# Shaping a minibinder against a zeta toxin domain-containing protein

The surface covered by this binder belongs to a zeta toxin domain-containing protein from Dikarya. It is built mostly of helices and loops, with hydrophobic patches flanking a polar region where basic and acidic side chains lie close together. The binder was a helical miniprotein of 94 residues.

Target sequence: MPPPPDLSHHILPEPVSREIFQTQILPADLPATLTPHPTRARPLAVLIVGQTGAGKTRTAPTVLSAMNRINPPAHFIADVYKAHHPSYLTLISSPNPAHASPATGPDARKWLAMAAAEAISRKLDVLLESACRHPDDFRDLARMFGEAGYRVEVVVMAVPAALSRLGILHRFYERLPEAGSGNLPIRLTPVKIHDDSYAGLMSVAEWIDEVDYIDRVLVVRRGNLVACSDDNNETGKLSGKVAEALRRERERPLTAEERKVAVADLEKLEARDGKLAVEVKGLVLQTNIITNTSHLKGQLRGHDESQVEKEARSPSQAQEKKDEGSLQINNSHPPLDHDHLLR

Starting binder: MKEMKKEIRKAIENSFFLIMGYGIDEEEGFAILAELYKALKKKFRKKKGKKIEKEFDKLFEKELEKYLTPEELEAFKRILKKLGKRKGFKFSDF

The predicted pose of the binder on its target:
């Protein structure tokens, strides 16, 4: 394995970095029109964390809307901050696009910390979104808010890898007609960033269980369904079971609707890239046991069929209809809403 | 007009190939598309003047709709607004 390249020459001189923060980031993310909540004793920071493909695109607007009805927050999207770096577009368009994140990450991290500090100095409510590729960055930001006396609430997106990873691959092949024609670069690894953020989110969940300045956690499924919640209102401490809840949600059997979507997506992927489809079928089988159904068995050619047919001994899956683009109205798990965030 | 549409289409297609082929996170991918939008819009404004900007926006959005769901398009627009607001602001005005 060759050593990683030294990309530190992309770190911006301090005056250049400061000018970008002052002229680009502050006006966009911390406009003067934002104000502290007039009566609440503690400013509120809501942190949405979820791996690539988990559905932050649908969850964040719901949370933002709820916060806007009370007091509009400063809204930070951590994964966007690299785009402020003047080298970013050039690097991502280069022969080595994987260099873009490590080359621009140090300045992006610094800018996000500066934005958080500015929000804290102004006592603004905050909404932060993160994929958690770098758990230390999330940890440092959450600590800043906690030490500043903020009420800190975390929304953890608990989506099984089979769903988020398959969704990324399905979108790639469905939306790019040439993807299956052999024109792809030989080294495309469309799931690496997903897998890094997937692992990072577990690290964050474990860390949440170890600290005492997180006031509330909501563990949500795709479709903005609250799988569990924990709030320190009565005891002053959370129960310390966020990592367990995340793991449980990641390892649960897929619901019937989730399986139907996954099988349809696998069919389309198999038609476009059979080798990649075998890998994803293995992931689906690893994370979910299918009881009394041969549906996925019929889709998984070339595997040992007896291993695919292992029975699940888990409880029956909850019957929730999930639409990745919509809030689900189902009595099994309450929808994510303002009351869940602020209680 | 035809030249602008073809250039928009190709730039967006190449960007999605890159974004999705390397598994770039959705929000980061929208930031890449936002920077592409700004660069292309500036190019065509210099080439054809300010009057082309509304037509550019219509063509760009129509092309994006081939790749994005309505929810994803709204997320892109929010990120574009964040990345575009830096233009012309001076912090001393606060």
């Amino acid at each position: 394995m060759p050593p990683p390249p030294d990309l530190s020459h992309h770190i911006l001189p301090e005056p250049v970095s400061r000018e970008i923060f002052q002229t680009q980031i502050l006006p966009a993310d911390l406009p003067a029109t934002l104000t502290p909540h007039p009566t609440r004793a503690r400013p509120l920071a809501v942190l949405i964390v979820g791996q690539t493909g988990a559905g932050k695109t649908r969850t964040a607007p719901t949370v933002l809307s709820a916060m806007n009805r009370i007091n509009p927050p400063a809204h930070f999207i951590a994964d966007v901050y690299k785009a402020h770096h003047p080298s970013y577009l050039t690097l991502i368009s280069s022969p080595n696009p994987a260099h873009a994140s490590p080359a621009t990450g140090p300045d992006a991290r610094k800018w996000l910390a500066m934005a958080a500090a500015e929000a804290i100095s102004r006592k603004l409510d905050v909404l932060l979104e993160s994929a958690c590729r770098h758990p230390d960055d999330f940890r440092d930001l959450a600590r800043m808010f906690g030490e500043a006396g903020y009420r800190v609430e975390v929304v953890v997106m608990a989506v099984p890898a089979a769903l988020s990873r398959l969704g990324i691959l399905h979108r790639f092949y469905e939306r790019l007609p040439e993807a299956g024609s052999g024109n792809l670069p030989i080294r495309l690894t469309p799931v690496k960033i997903h897998d890094d953020s997937y692992a990072g989110l577990m690290s964050v969940a474990e860390w949440i269980d170890e600290v005492d300045y997180i006031d509330r956690v909501l563990v949500v499924r795709r479709g903005n369904l609250v799988a569990c919640s924990d709030d320190n209102n009565e005891t002053g401490k959370l129960s310390g079971k966020v990592a367990e809840a995340l793991r449980r949600e990641r390892e649960r059997p897929l619901t019937a609707e989730e399986r139907k979507v996954a099988v349809a997506d696998l069919e389309k992927l198999e038609a476009r890239d059979g080798k990649l489809a075998v890998e994803v079928k293995g992931l689906v089988l690893q994370t979910n046991i299918i009881t009394n159904t041969s549906h996925l068995k019929g889709q998984l050619r070339g595997h040992d069929e007896s291993q695919v047919e292992k029975e699940a001994r888990s409880p029956s899956q909850a019957q929730e209809k999930k639409d990745e683009g919509s809030l689900q109205i189902n009595n099994s798990h309450p929808p994510l809403d303002h009351d869940h965030l602020l209680r | 007009m035809k030249e602008m549409k073809k250039e928009i289409r190709k730039a967006i297609e190449n960007s999605f190939f890159l974004i999705m082929g390397y598994g770039i996170d959705e929000e980061e991918g929208f930031a890449i598309l936002a920077e592409l939008y700004k660069a292309l819009k500036k190019k065509f404004r210099k080439k054809k003047g300010k009057k082309i900007e509304k037509e550019f926006d219509k063509l760009f959005e129509k092309e994006l709709e081939k790749y994005l769901t309505p929810e994803e398009l709204e997320a892109f627009k929010r990120i574009l607004k964040k990345l575009g607001k830096r233009k012309g602001f001076k912090f001393s005005d606060f």

All structures and binding effects here were computed from modelled complexes, and none was measured. Each mutant was built on, and compared with, the best design so far, called the working design.

## 1. L to I at position 18

L18, in the binder's first helix, rested against target I92 and P97. On a first look at the prediction, isoleucine seemed to help binding, and this mutant became the working design. I18 kept both partners, while binder E26 and E27 lost salt bridges, so the contacts did not readily explain the gain.

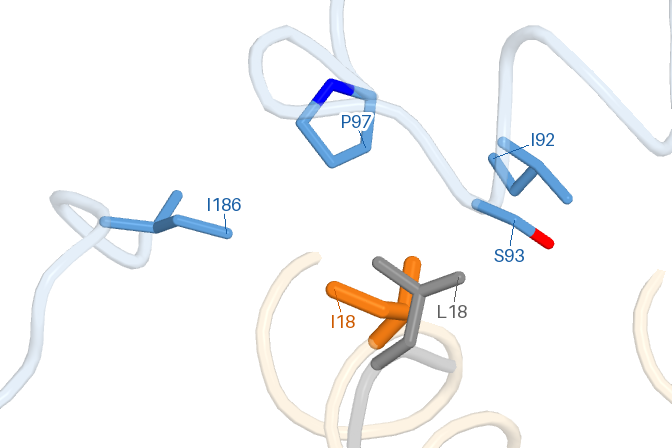
L to I at position 18, with the old side chain gray, the new one orange, and target I92, S93, P97 and I186 blue. Each close-up shows one of several predicted models, with close polar atoms joined by dashes; the text follows the consensus of the predictions, so the two can differ.

## 2. Y to F at position 22

Further along that helix, Y22 lay against target P97, I186 and L188. The predicted outcome of removing its hydroxyl was a loss of binding, so tyrosine stayed. Phenylalanine retained only P97, and the binder shifted on the target. The hydroxyl may have helped seat the ring against the loop carrying I186.

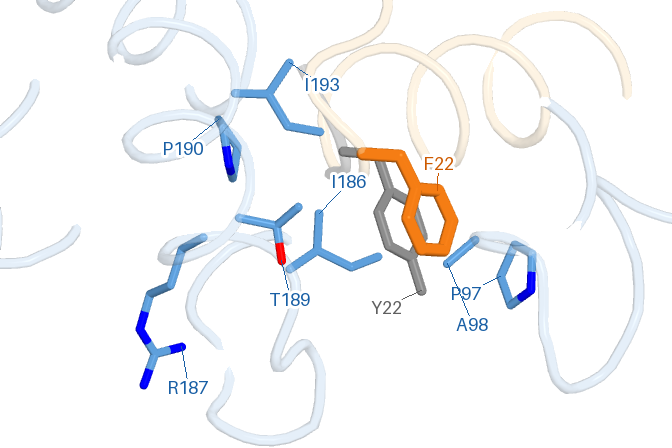
Y to F at position 22, near target P97, I186 and T189.

## 3. F to L at position 17

F17, also in the first helix, contacted target loop residues L184 and L188. The leucine mutant was expected to bind more strongly than the working design and replaced it. L17 only grazed target L176, L184 and L188, so closer packing was not the explanation. Perhaps the loop accommodated a smaller hydrophobic group more easily.

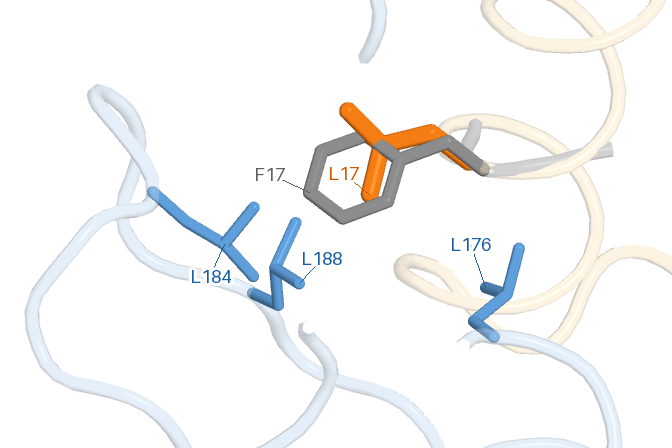
F to L at position 17, with target L176, L184 and L188.

## 4. M to V at position 20

M20 reached from the first helix to target F172, R175 and L176. In the model, valine seemed to hurt binding, and methionine was retained. V20 touched only F172, probably because a short, branched side chain cannot span the same patch as a long, flexible one.

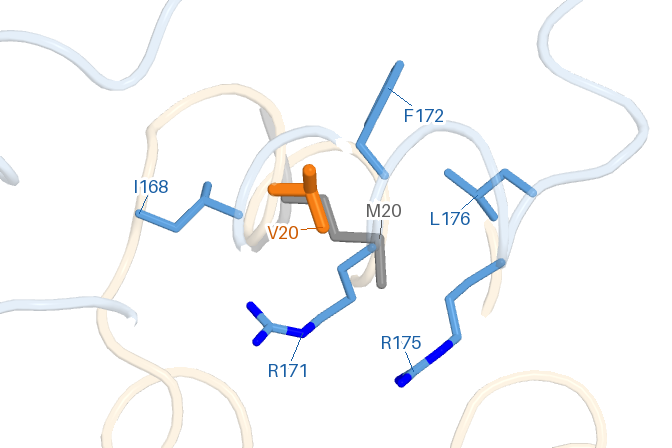
M to V at position 20, with target F172, R175 and L176.

## 5. E to T at position 26

E26, at the start of the binder's second helix, leaned on target T57 and hydrogen-bonded to it. The computed result was a large loss of binding, and the mutation was dropped. T26 gave up T57 for a hydrogen bond to target R171. Glutamate's reach and negative charge probably suited this basic neighbourhood better.

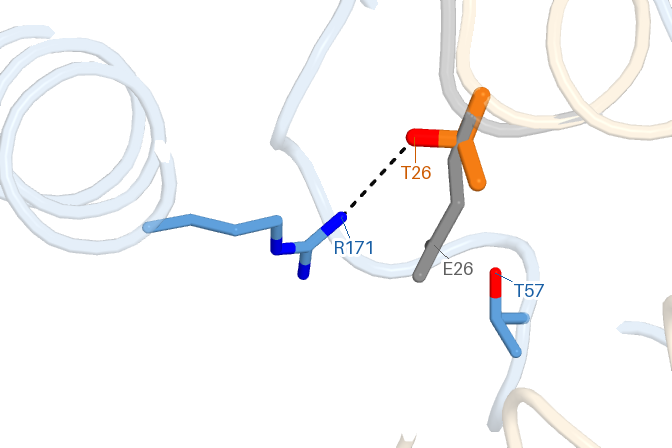
E to T at position 26, with target T57 and R171.

## 6. Positions 13, 16, 18 and 32

This mutant combined E to R at position 13, F to I at position 16, I to W at position 18 and I to V at position 32. In the first helix, E13 had sat near the like-charged target E178, F16 had brushed target L176, and I18 had touched target I92 and P97. In the second, I32 had met target Y88 and I92.

The mutant was predicted to bind far more weakly than the working design and was set aside. Yet R13 paired with target E178, I16 reached target F172, R175 and L176, W18 added target S93, and V32 kept its partners. Binder M20 lost target R175 and L176, suggesting disturbed packing, but no single mutation could be blamed.

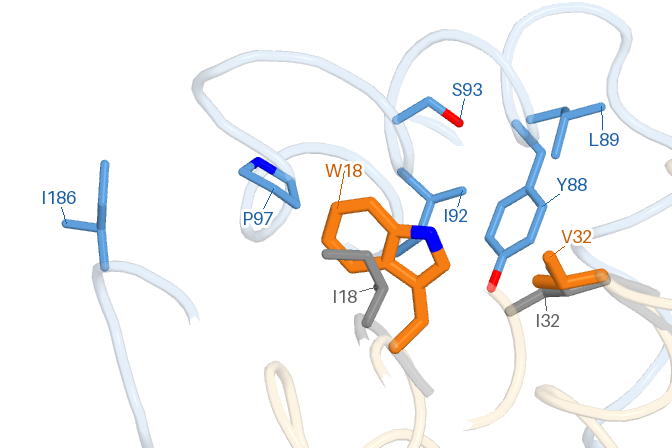
I to W at position 18 and I to V at position 32, with target Y88, I92, S93 and P97.

## 7. Positions 21, 25, 27 and 45

The mutations were G to Q at position 21, D to E at position 25, E to Q at position 27 and R to E at position 45. G21 had made a backbone hydrogen bond with target T189, and loop residue D25 a salt bridge with target K56. In the second helix, E27 had touched target T57 and I77, close to the acidic D79 and E129, while R45 had no stable partner.

Together they appeared to hurt predicted binding, and none was kept. Q27 hydrogen-bonded to target E129, E25 held its salt bridge and E45 remained unengaged. However, Q21 lost the backbone bond and the binder moved, which may have outweighed any local benefit.

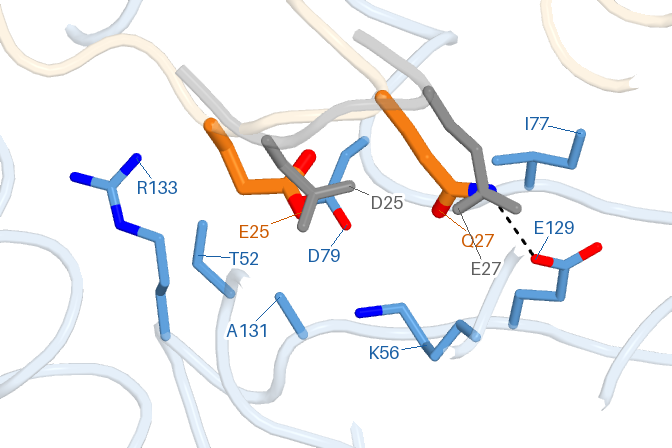
E to Q at position 27 and D to E at position 25, with target K56, I77, D79 and E129.

## 8. Positions 27, 71, 85 and 87

Here E to N at position 27 came with E to D at position 71, K to Y at position 85 and K to R at position 87. Binder E27 still faced target D79 and E129, and loop residue K85 touched target A28. Neither E71, in the fourth helix, nor K87 held a steady contact.

The predicted outcome was a gain in binding, and all four mutations entered the working design. N27 stayed on target I77 and hydrogen-bonded to E129, D71 formed a salt bridge with target R58, and Y85 covered target P27 and A28. R87 remained free. Less charge repulsion and broader packing were plausible reasons, although the contributions could not be separated.

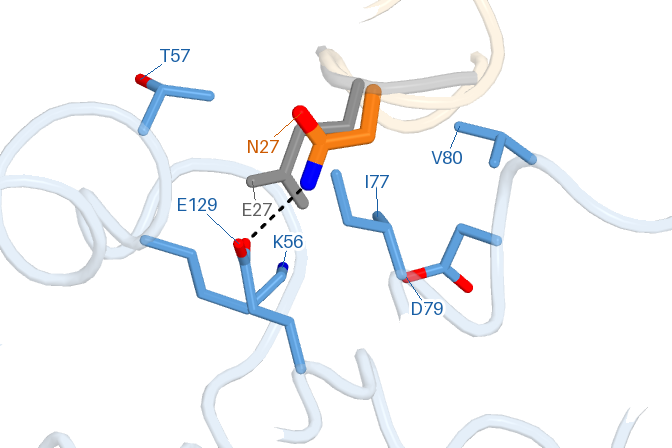
E to N at position 27, with target I77, D79 and E129.

## 9. G to Q at position 21

This time the first-helix glycine, bonded through its backbone to target T189, was changed alone. Binding was expected to be on par with the working design, which kept glycine. Q21 lost the bond and merely skimmed target P190, suggesting that the bond was dispensable in this background.

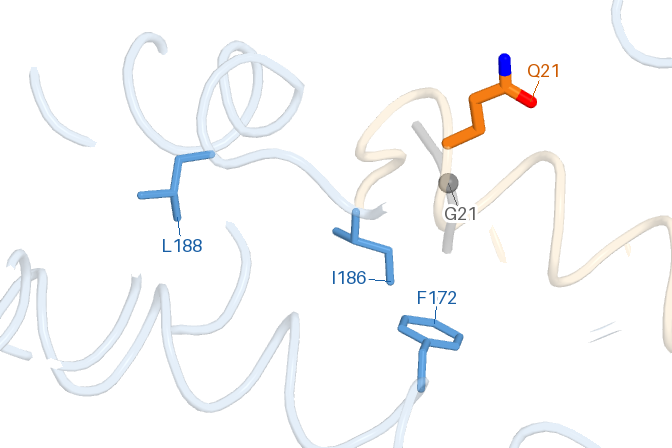
G to Q at position 21, with target F172, I186 and L188.

## 10. L to V at position 68

L68, in the loop after the binder's third helix, made no lasting contact with the target. Valine seemed to weaken modelled binding and was not carried forward. It scarcely reached target R175, leaving the loss unexplained by its contacts. Branching nearer the backbone may have suited the binder's loop less well.

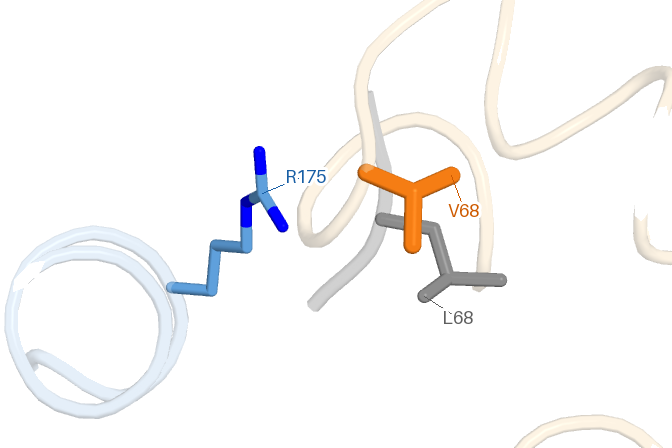
L to V at position 68, beside target R175.

## 11. T to D at position 69

T69, in the same loop, lightly touched target R175. The computed outcome was no real change in binding, so threonine stayed. D69 did form a salt bridge with target R58, but binder D71 already paired with that arginine, and a second acid probably added little.

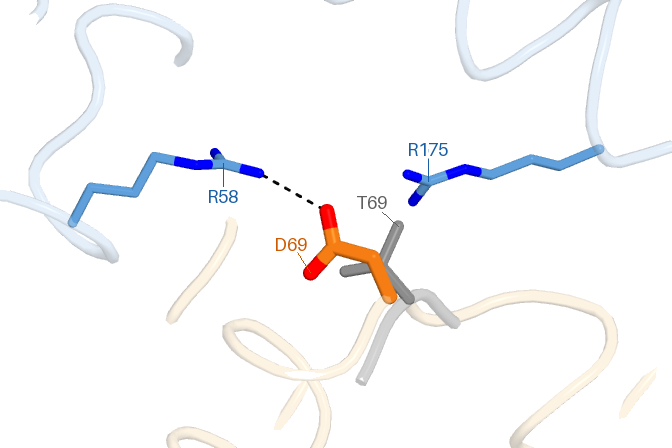
T to D at position 69, with target R58 and R175.

## 12. F to L at position 30

F30, in the second helix, made only glancing contact with target T57. The mutant was predicted to bind about as well as the working design and was not adopted. L30 was just as marginal, suggesting that the interface did not depend on the ring.

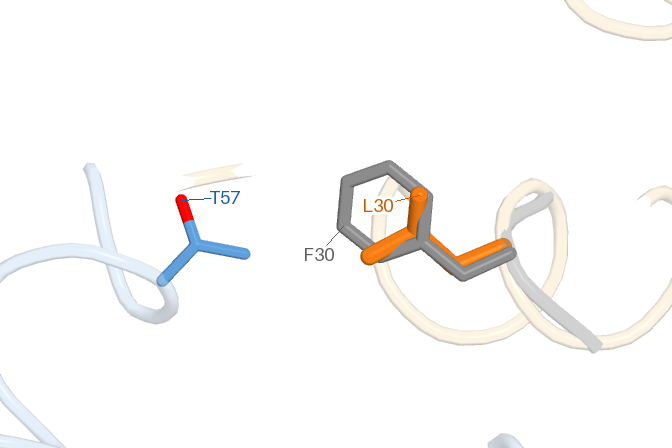
F to L at position 30, beside target T57.

## 13. Positions 36, 39, 72 and 83

L to T at position 36 and A to E at position 39 altered second-helix residues that grazed target L89. In the fourth helix, E to A at position 72 replaced a salt-bridge partner of target R175, and L to F at position 83 enlarged a side chain lying on target A83 and H84.

The set seemed to hurt binding in the prediction and was discarded. T36 and E39 remained peripheral, A72 touched target R171, and F83 added target V80. Losing the salt bridge may have mattered, but that mutation was never tested alone.

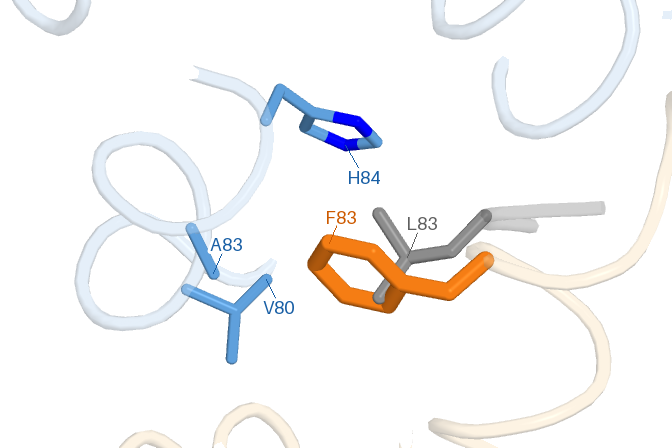
L to F at position 83, with target V80, A83 and H84.

## 14. Positions 22, 27, 35 and 87

This mutant carried Y to F at position 22, N to D at position 27, E to D at position 35 and R to Y at position 87. Y22 had contacted target P97 and I186, N27 target I77 and E129, and second-helix E35 target L89. R87 had no regular partner.

The predicted result was a large loss of binding, leaving the working design unchanged. D35 kept its contact and Y87 found none. F22 again lost target I186, while D27 gave up the hydrogen bond and returned a negative charge beside target D79 and E129. Both of these changes plausibly contributed.

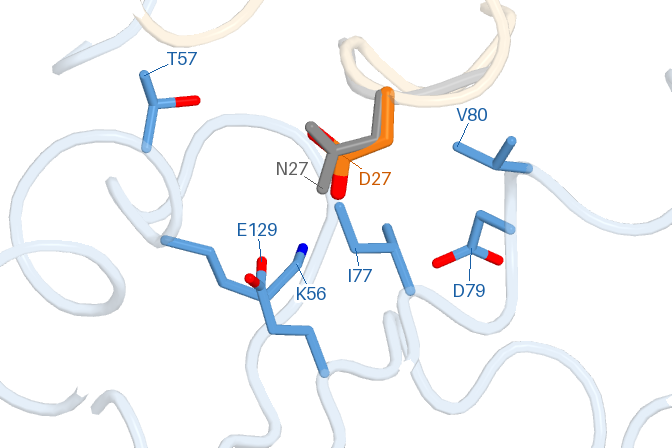
N to D at position 27, with target I77, D79 and E129.

## 15. Positions 22, 28, 79 and 86

Y to L at position 22 was joined by E to A at position 28, I to S at position 79 and R to H at position 86. Y22 had rested on target P97 and I186. Second-helix E28 had made a salt bridge with target K82 and a hydrogen bond to target Y88. Fourth-helix I79 had covered target I77 and V80, and loop residue R86 had brushed target Q24.

The mutant was expected to bind more weakly than the working design and was not kept. L22 preserved both contacts, but A28 lost the polar bonds, and neither S79 nor H86 engaged the target. Shortening residues 28 and 79 offered a likely, though untested, explanation.

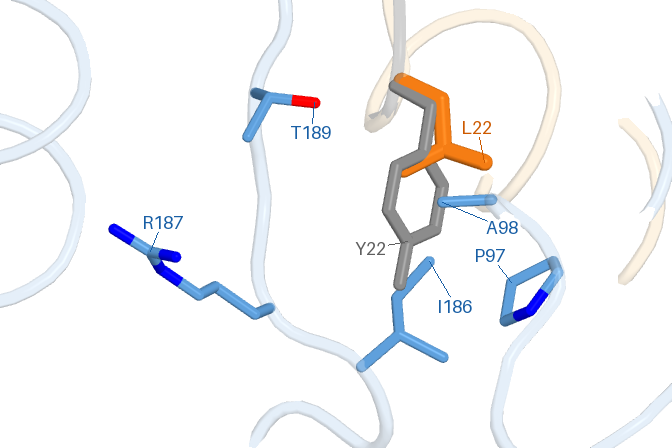
Y to L at position 22, with target P97, A98 and I186.

## The resulting design and what the target favored

Mutant 8 was the best overall, with a confidently modelled interface and far better predicted binding than the start. It carried L17, I18, N27, D71, Y85 and R87 as its new residues.

Final binder: MKEMKKEIRKAIENSFLIIMGYGIDENEGFAILAELYKALKKKFRKKKGKKIEKEFDKLFEKELEKYLTPDELEAFKRILKKLGYRRGFKFSDF

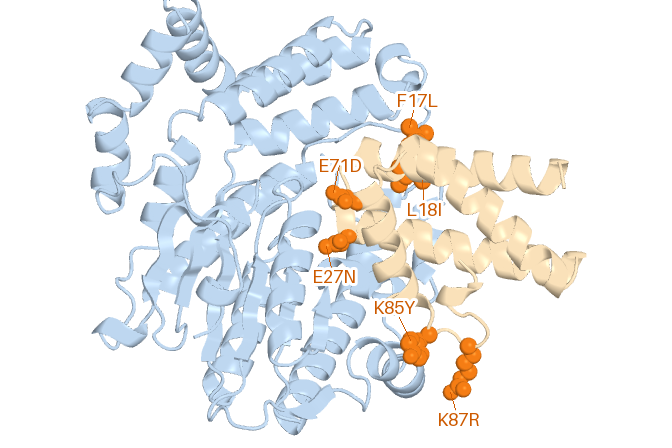
The final complex, with the target pale blue, the binder pale orange, and side chains that differ from the start as orange spheres.

Along the binder's first helix, the predictions favored leucine at 17 against target L184 to I186, isoleucine at 18 against I92, methionine at 20 against F172, and tyrosine at 22 against P97 and I186. In the polar region they strongly preferred glutamate to threonine at 26. The best design had a neutral amide at 27, beside target D79 and E129, although that position only ever changed in combination and glutamine appeared in a losing mutant.

With less direct support, the favored model placed acids at binder positions 25, 28, 71 and 72, opposite target K56, K82, R58 and R175 respectively, and hydrophobic or aromatic side chains at 32, 79, 83 and 85. The predictions argued against valine at 20 or 68, phenylalanine at 22 and, more tentatively, an acid at 27 or truncation of 28, 72 and 79. An extra contact, even a salt bridge, did not by itself ensure stronger predicted binding.